Interviewer: The target is the putative bacterial regulatory protein JCM19038_395, with this sequence: MSEKLMNIGFGNVVPSDRIISIIQPDSAPTKRLIQQFRERKLVIDATNGRKTRSMILLDSQHIVLSAVQPETISQRLTED

The starting design is an 84-residue minibinder: LEIARWPLKGGQAIYVPPRAPDEPGPPIRLELLDGRLPTPSSELIDLRVVEMSRDEIALQFEFRDGDRTFVVRVIADLRRRRSQ

The two are predicted to dock like this:
């Protein structure tokens, strides 16, 4: 099985091999990029209304927003 | 799967999973345009997608560290996904 699904909160999953970067969205540049993607309808909001702790850029040209901390997501990527 | 962790000012970090051509998913490589990576004193001052095509996604980070700025690109090669 070469594709692994990763839990990003609230029953949402992403294929691990589609992830390009995981970034905390706490700075102006990250918020600006999210807004640009939102205007193009390329944001997938998986936070269920909670504080966004991670922005995840995918190879499908989408940004996924998650309430799971970036360190937690990165740890899940390294687990076999 | 290795994950590059770039610490930043304020306890933030950027995570990039470099992928070799023999791993699942698109290969990911780094271009250090000024030969530098961020440190815990670095601040992200710009973030943009500079290429978004069927063949490639390129994410460009610009950092400031003191009086210096520098650029890192994270490049995903999508050609192998498209060939299947």
């Amino acid at each position: 099985m070469s594709e692994k699904l990763m839990n990003i909160g609230f029953g949402n999953v992403v294929p691990s091999d589609r992830i390009i970067s995981i970034i905390q969205p706490d700075s102006a540049p990250t918020k600006r990029l999210i807004q640009q993607f939102r205007e193009r309808k390329l944001v997938i909001d998986a936070t269920n209304g909670r504080k966004t702790r991670s922005m995840i850029l995918l190879d499908s040209q989408h940004i996924v927003l998650s309430a799971v901390q970036p360190e937690t997501i990165s740890q899940r990527l390294t687990e076999d | 799967l290795e994950i590059a962790r770039w610490p930043l000012k304020g306890g933030q970090a950027i995570y990039v999973p470099p992928r070799a051509p023999d791993e699942p998913g698109p290969p990911i490589r780094l271009e250090l345009l000024d030969g530098r990576l961020p440190t815990p004193s670095s601040e992200l001052i710009d973030l943009r997608v500079v290429e978004m095509s069927r063949d490639e996604i390129a994410l460009q980070f610009e950092f400031r560290d003191g009086d210096r700025t520098f650029v890192v690109r994270v490049i995903a090669d999508l050609r192998r996904r498209r060939s299947q």

Where do they meet?

Designer: The binder's strand 2 runs along the target's S21 to Q24, pairing backbones with I22. Binder strand 4 lies against the target helix bearing P29, L33 and F37, strands 3, 5 and 6 cover target I20, and the N-terminus reaches target L77. All structures and binding outcomes here are computed, and none has been measured.

Interviewer: The starting design is the current lead. Does A13V/V16S/I57L compromise binding?

Designer: No, it is predicted to match it. On binder strand 2, V13 pairs backbones with target Q24 and reaches P70, while S16 turns a faint contact into a hydrogen bond with target S21. On strand 5, the new leucine keeps target Q61 but trades I20 and D59 for the target's L57. Gains and losses may cancel, and the lead stays.

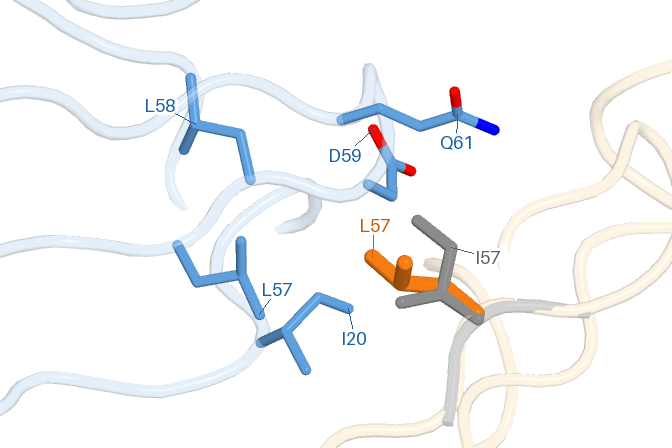
I57L near target I20, L57, D59 and Q61, with the old side chain gray, the new one orange and target residues blue. In every panel, a dashed line is a polar contact in that particular model; the text goes by what most predictions agree on, which may be fewer bonds.

Interviewer: How does L47I/E56R alter the way the binder recognises the target?

Designer: Predicted recognition worsens. Isoleucine on strand 4 meets target P29, T30 and L33 just as leucine does, and position 56 on strand 5 has no lasting contact either way. Binder Y15 loses a hydrogen bond to target S21, but the contacts offer no clear cause.

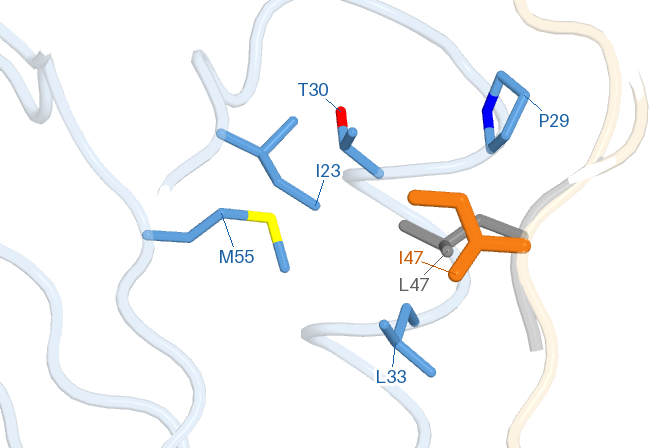
L47I beside target P29, T30 and L33.

Interviewer: Would I28G/L44S make the binder better?

Designer: Probably not; it looks far worse, with no reliable placement on the target. In the lead, I28 on strand 3 covers target I20, and L44 on strand 4 rests on target P29. Both replacements remove hydrophobic surface, and glycine may also loosen the sheet. Either could be responsible.

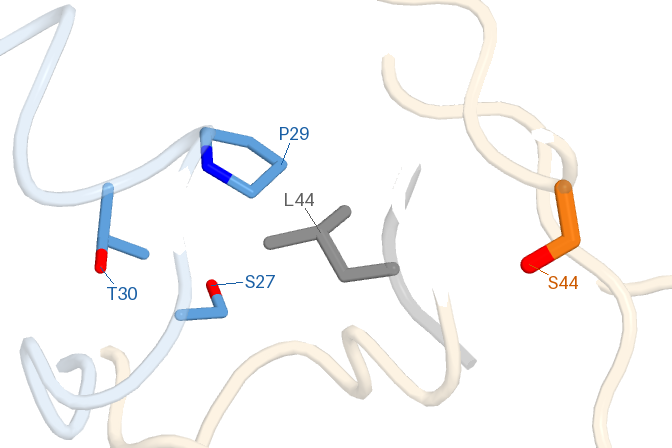
L44S, laid onto the earlier design's pose, near target S27, P29 and T30.

Interviewer: Is the Q12R/V16F/P17V variant predicted to be the better binder?

Designer: No, it is predicted comparable. Along strand 2, R12 leaves target Q24 for a salt bridge with D26, and F16 leans on target S21. V17 gives up proline's packing against target I19 and I20 but pairs backbones with I20, plausibly using the amide hydrogen that proline lacks.

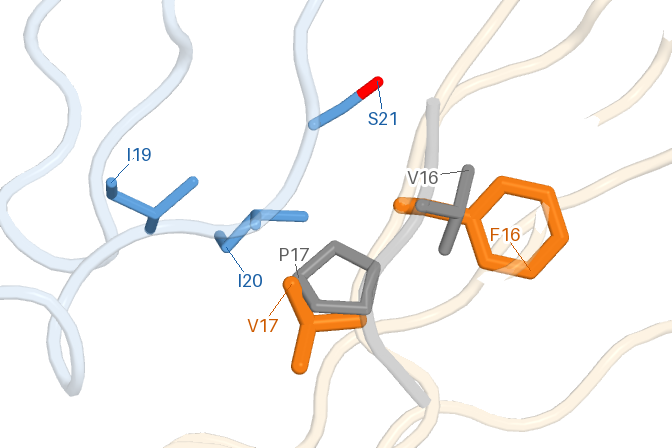
P17V and V16F alongside target I19, I20 and S21.

Interviewer: Does Q12K/V16R/I28L compromise binding relative to the current lead?

Designer: Yes, the prediction is weaker. K12 also forms a salt bridge with target D26, but R16 only grazes target I20, and L28 largely loses isoleucine's contact with it. Poorer cover of that hydrophobic residue would fit the glycine round too, though neither isolates position 28.

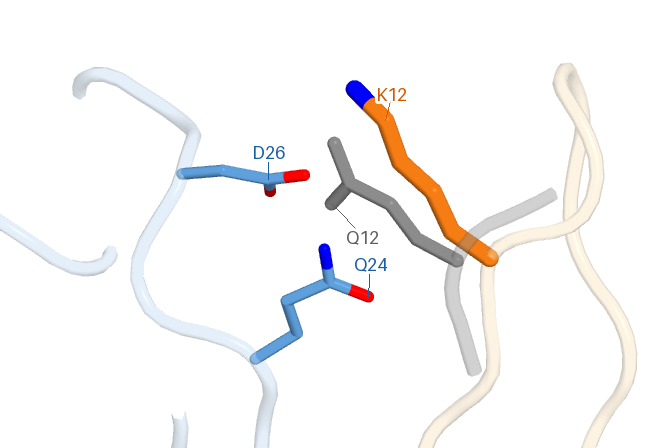
Q12K next to target Q24 and D26.

Interviewer: What does I14Y/P17Q do to recognition?

Designer: It worsens in the model. On strand 2, tyrosine keeps isoleucine's contact with target I23. Q17 exchanges proline's packing for hydrogen bonds to the target backbone at S16, I19 and I20, while binder Y15 loses its bond to S21. New hydrogen bonds need not help, since they replace bonds to water, but the cause here is unresolved.

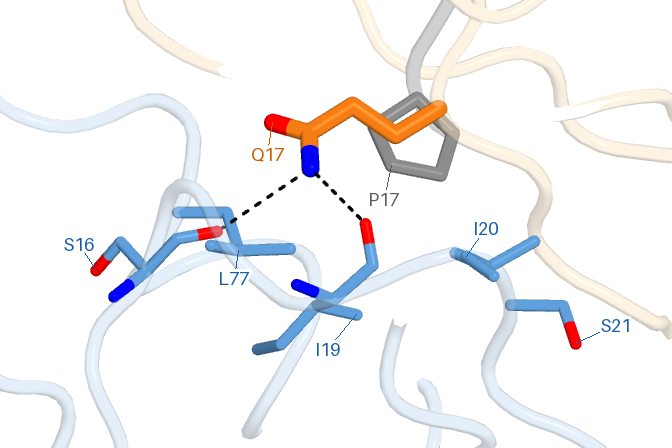
P17Q among target S16, I19 and I20.

Interviewer: Would P17A/V49T/E51R improve the binder?

Designer: Probably not; it looks unchanged. A17 swaps packing for backbone pairing with target I20, as valine does. On strand 4, threonine has nearly valine's shape and still meets target F37, while position 51 makes no persistent contact with either charge.

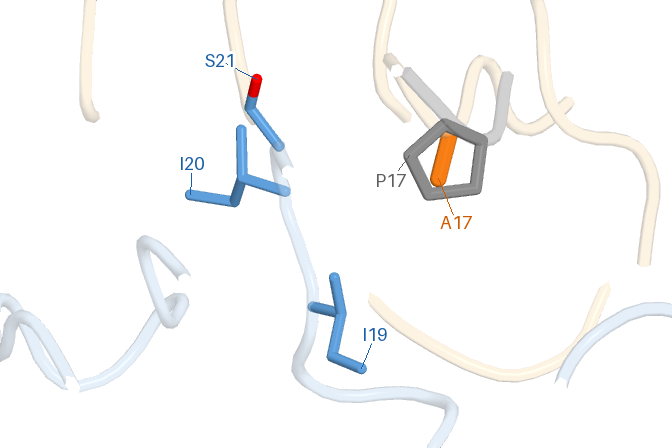
P17A beside target I19, I20 and S21.

Interviewer: Is L1F/L59P/A76Y predicted to bind better?

Designer: No, far worse, and the binder shifts position. F1 keeps little of leucine's contact with target L77. P59 still meets target L57 and adds I20, but proline interrupts backbone hydrogen bonding and could distort strand 5. On strand 6, Y76 reaches beyond target I20 to D17 and D59, and its bulk may push the partners out of alignment. Binder Y15, R19 and P26 all lose contacts.

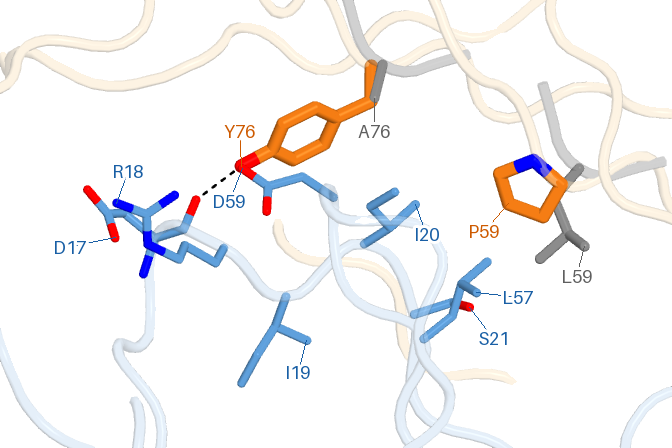
A76Y and L59P near target D17, I20, L57 and D59.

Interviewer: Does Q12H/L47W/R81K compromise binding?

Designer: Yes, severely in the prediction, which finds no trustworthy arrangement of the pair. In the lead, Q12 touches target Q24, L47 sits against target P29, T30 and L33, and R81 in the binder's helix forms a salt bridge with target D59. Tryptophan may be too large for leucine's place, but the other replacements could contribute.

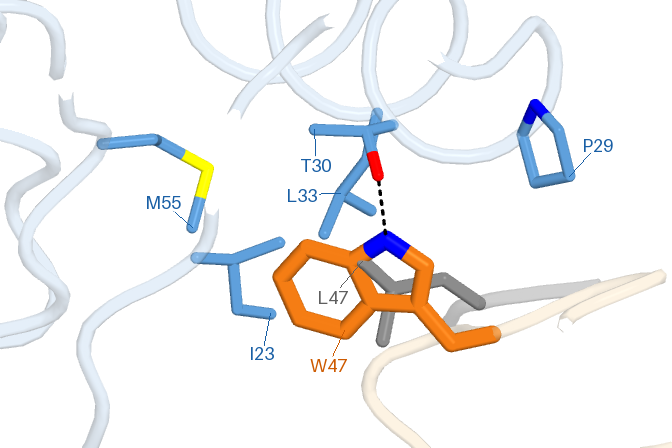
L47W with target P29, T30 and L33.

Interviewer: How does L47V/F61Y alter recognition?

Designer: It is expected to worsen. The smaller V47 keeps the same target neighbours. On strand 5, Y61 gives up phenylalanine's packing against target I23 for a hydrogen bond to S21, and binder Q12 comes off Q24. Trading hydrophobic contact for a polar one may be the cost, though valine could share the blame.

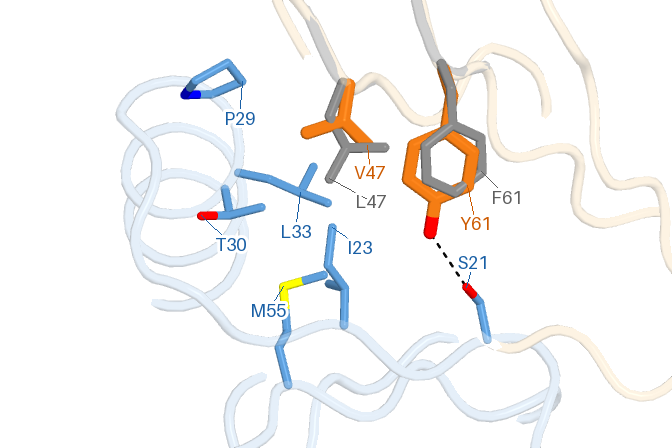
L47V and F61Y near target S21, I23, P29, T30 and L33.

Interviewer: Would A13V/V49T/M52L make the binder better?

Designer: Probably, yes; it is predicted better and becomes the current lead. V13 again pairs backbones with target Q24 and adds hydrophobic contact with P70, while binder Q12 gains hydrogen bonds to target Q24 and S27. On strand 4, T49 keeps target F37, and L52 holds F37 and Q61 with a less flexible side chain than methionine. A13V and V49T each appear in earlier ties, so the credit belongs to the combination.

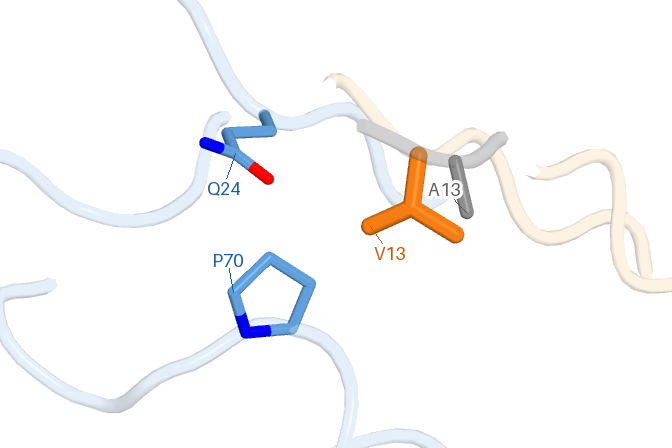
A13V beside target Q24 and P70.

Interviewer: Is the I14V/S53A variant predicted to be the better binder?

Designer: No, it is predicted far worse. Valine, one carbon shorter, loses target I23 and only brushes S21 and I22. On strand 4, A53 lacks serine's hydrogen bond to target Q61, and neighbouring L52 comes away from F37 and Q61. These small trims seem to loosen separate parts of the interface together.

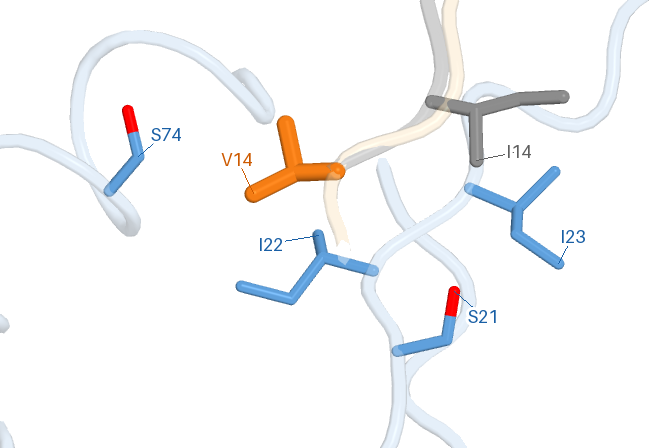
I14V near target S21, I22 and I23.

Interviewer: Does P18L/L37E compromise binding?

Designer: No, it is a large predicted improvement, and both replacements join the current lead. Both sit in binder loops, with no stable target contact before or after. Nearby, binder P17 gains target L77 and R19 bonds to the backbone of target S16, while I3 loses target T78 and Y15 its bond to S21. Removing proline might let the loop settle, and glutamate may suit solvent better than leucine, but the contacts don't explain so large a gain.

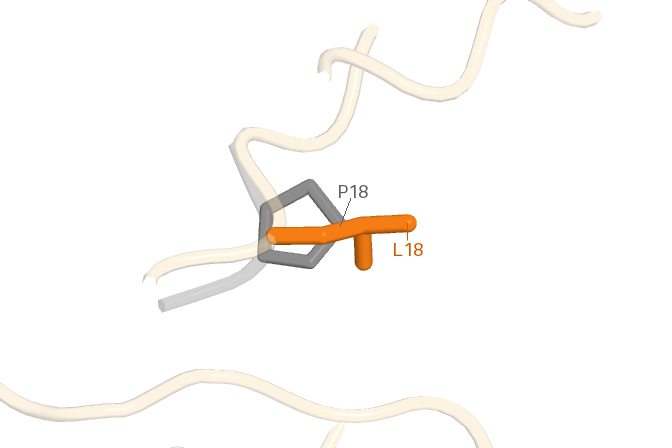
P18L, with no target residue close enough to be drawn.

Interviewer: What happens to recognition with L1V/Y15K?

Designer: The modelled recognition is far worse, and the binder moves. V1 loses target L77. On strand 2, Y15 pairs backbones with target I22 and spreads its ring across I22, P70, E71 and S74, and lysine keeps none of that. Binder I3, V13 and L52 lose contacts too. A flexible, charged chain is probably a poor substitute for that broad ring, although L1V may add to the loss.

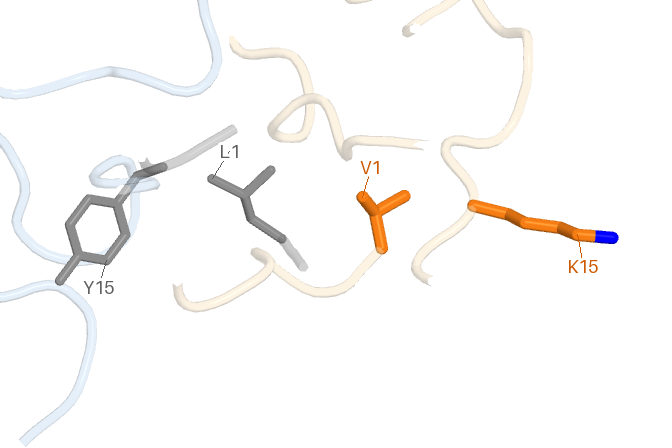
Y15K and L1V, with the old binder laid onto the new pose and no target residue near enough to draw.

Interviewer: Would L1A/Y15V/R81H make the binder better?

Designer: Probably not; it looks worse. A1 loses target L77, and H81 loses the salt bridge to target D59. V15 preserves the backbone pairing and touches target I22 and S74, but no longer reaches P70 or E71. Binder R5 gains a hydrogen bond to S74, apparently too little to compensate. This fits a preference for a large ring at 15 without proving it.

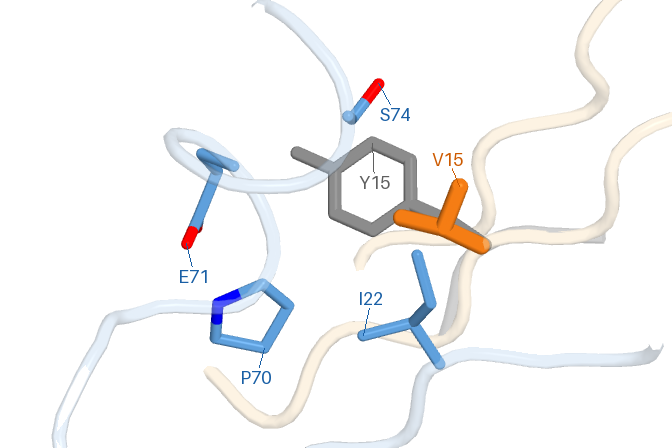
Y15V facing target I22, P70, E71 and S74.

Interviewer: Is V74I/L78Y predicted to be better?

Designer: No, it is predicted far worse. On strand 6, position 74 only skims target I20 with either side chain. In the binder's helix, Y78 turns a marginal contact with target D59 into a full one. However, binder P26 loses D59, L47 loses target P29, and L52 loses Q61. The added bulk may displace more useful contacts.

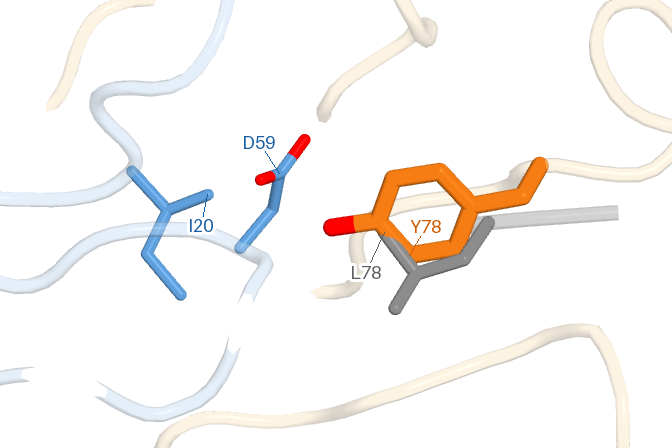
L78Y near target I20 and D59.

Interviewer: Does L1Q/L47I/T69S compromise binding?

Designer: No, it is expected to match the current lead. Q1 still reaches target L77, so that contact doesn't require leucine. I47 keeps target T30 and L33 but drops P29, and position 69 on strand 6 has no sustained contact. Binder I3 gains target S74 and T78, while R19 loses its hydrogen bonds. Isoleucine at 47 seems tolerable here, so its earlier poor showing may reflect E56R or the different background.

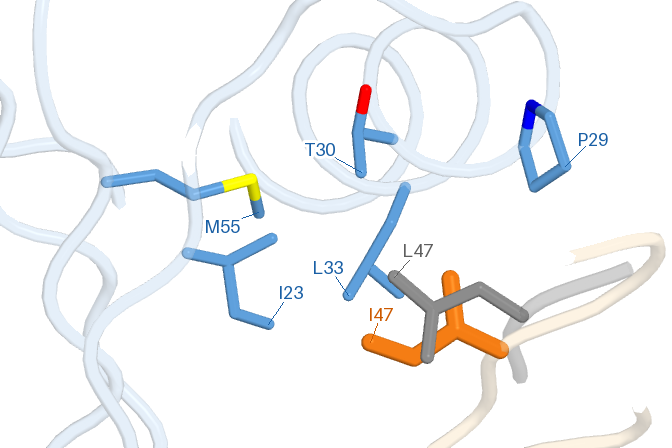
L47I beside target P29, T30 and L33.

Interviewer: How does L59F/R81L alter recognition?

Designer: It is unchanged in the prediction. F59 extends from target L57 to I20, L33 and F37, a hydrophobic patch well suited to an aromatic ring. L81 gives up the salt bridge to target D59, but also removes a positive charge near target R18 and packs against that residue instead. These effects may offset one another.

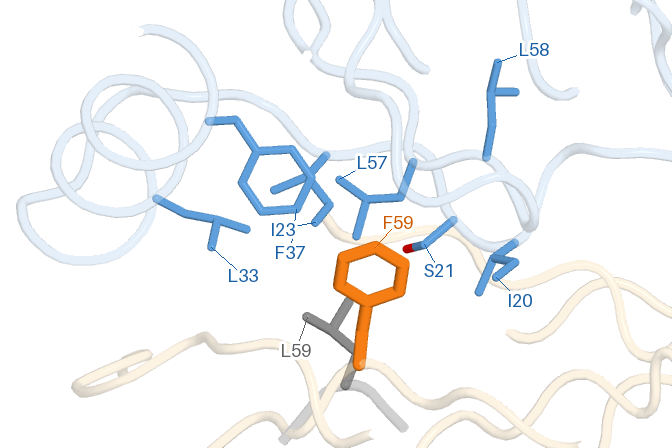
L59F among target I20, L33, F37 and L57.

Interviewer: Would R5Y/Q12E make the binder better?

Designer: Probably not; it looks about the same. Position 5 on strand 1 has no consistent target contact either way. E12 moves from target Q24 toward D26 and S27, accepting hydrogen bonds from their backbone and keeping a bond to S27. This loop appears to accommodate either side chain, so the lead stays.

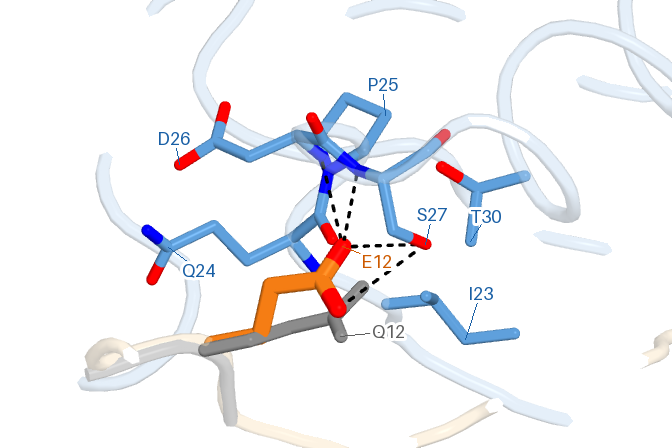
Q12E near target Q24, D26 and S27.

Interviewer: Which design comes out best overall?

Designer: The one carrying A13V/P18L/L37E/V49T/M52L. It has a confidently modelled interface and is predicted to bind far better than the start. Its sequence is: LEIARWPLKGGQVIYVPLRAPDEPGPPIRLELLDGREPTPSSELIDLRTVELSRDEIALQFEFRDGDRTFVVRVIADLRRRRSQ

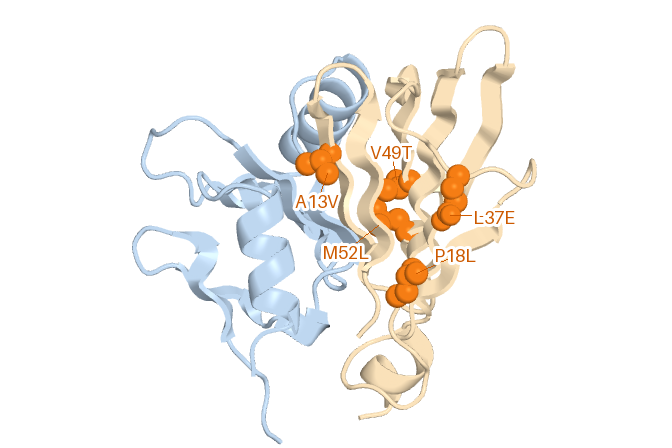
The whole final complex, with the target pale blue, the binder pale orange and side chains that differ from the start as orange spheres.

Interviewer: What does this target want from a binder?

Designer: The predictions favor a strand that pairs with target I22 and Q24, with valine at binder 13 against P70, isoleucine at 14 against I23, and tyrosine at 15 spanning I22, P70, E71 and S74. Around it they favor well-fitted hydrophobic side chains: binder I28 on target I20, F61 on I23, L44 and L47 on the P29 helix, and L52 on F37. They also favor keeping binder S53's bond to target Q61 and a side chain at position 1 long enough to reach L77. Outside the contact surface, the loop pair L18 and E37 brings the largest predicted gain.

Binder positions 12 and 17 accept several side chains, 59 can take phenylalanine, and the salt bridge from 81 looks dispensable in that variant. The predictions disfavor shrinking the hydrophobic contacts or making them polar, putting proline in strand 5, and adding large rings at 47, 76 or 78. Because the replacements all come in groups, each of these preferences remains an inference.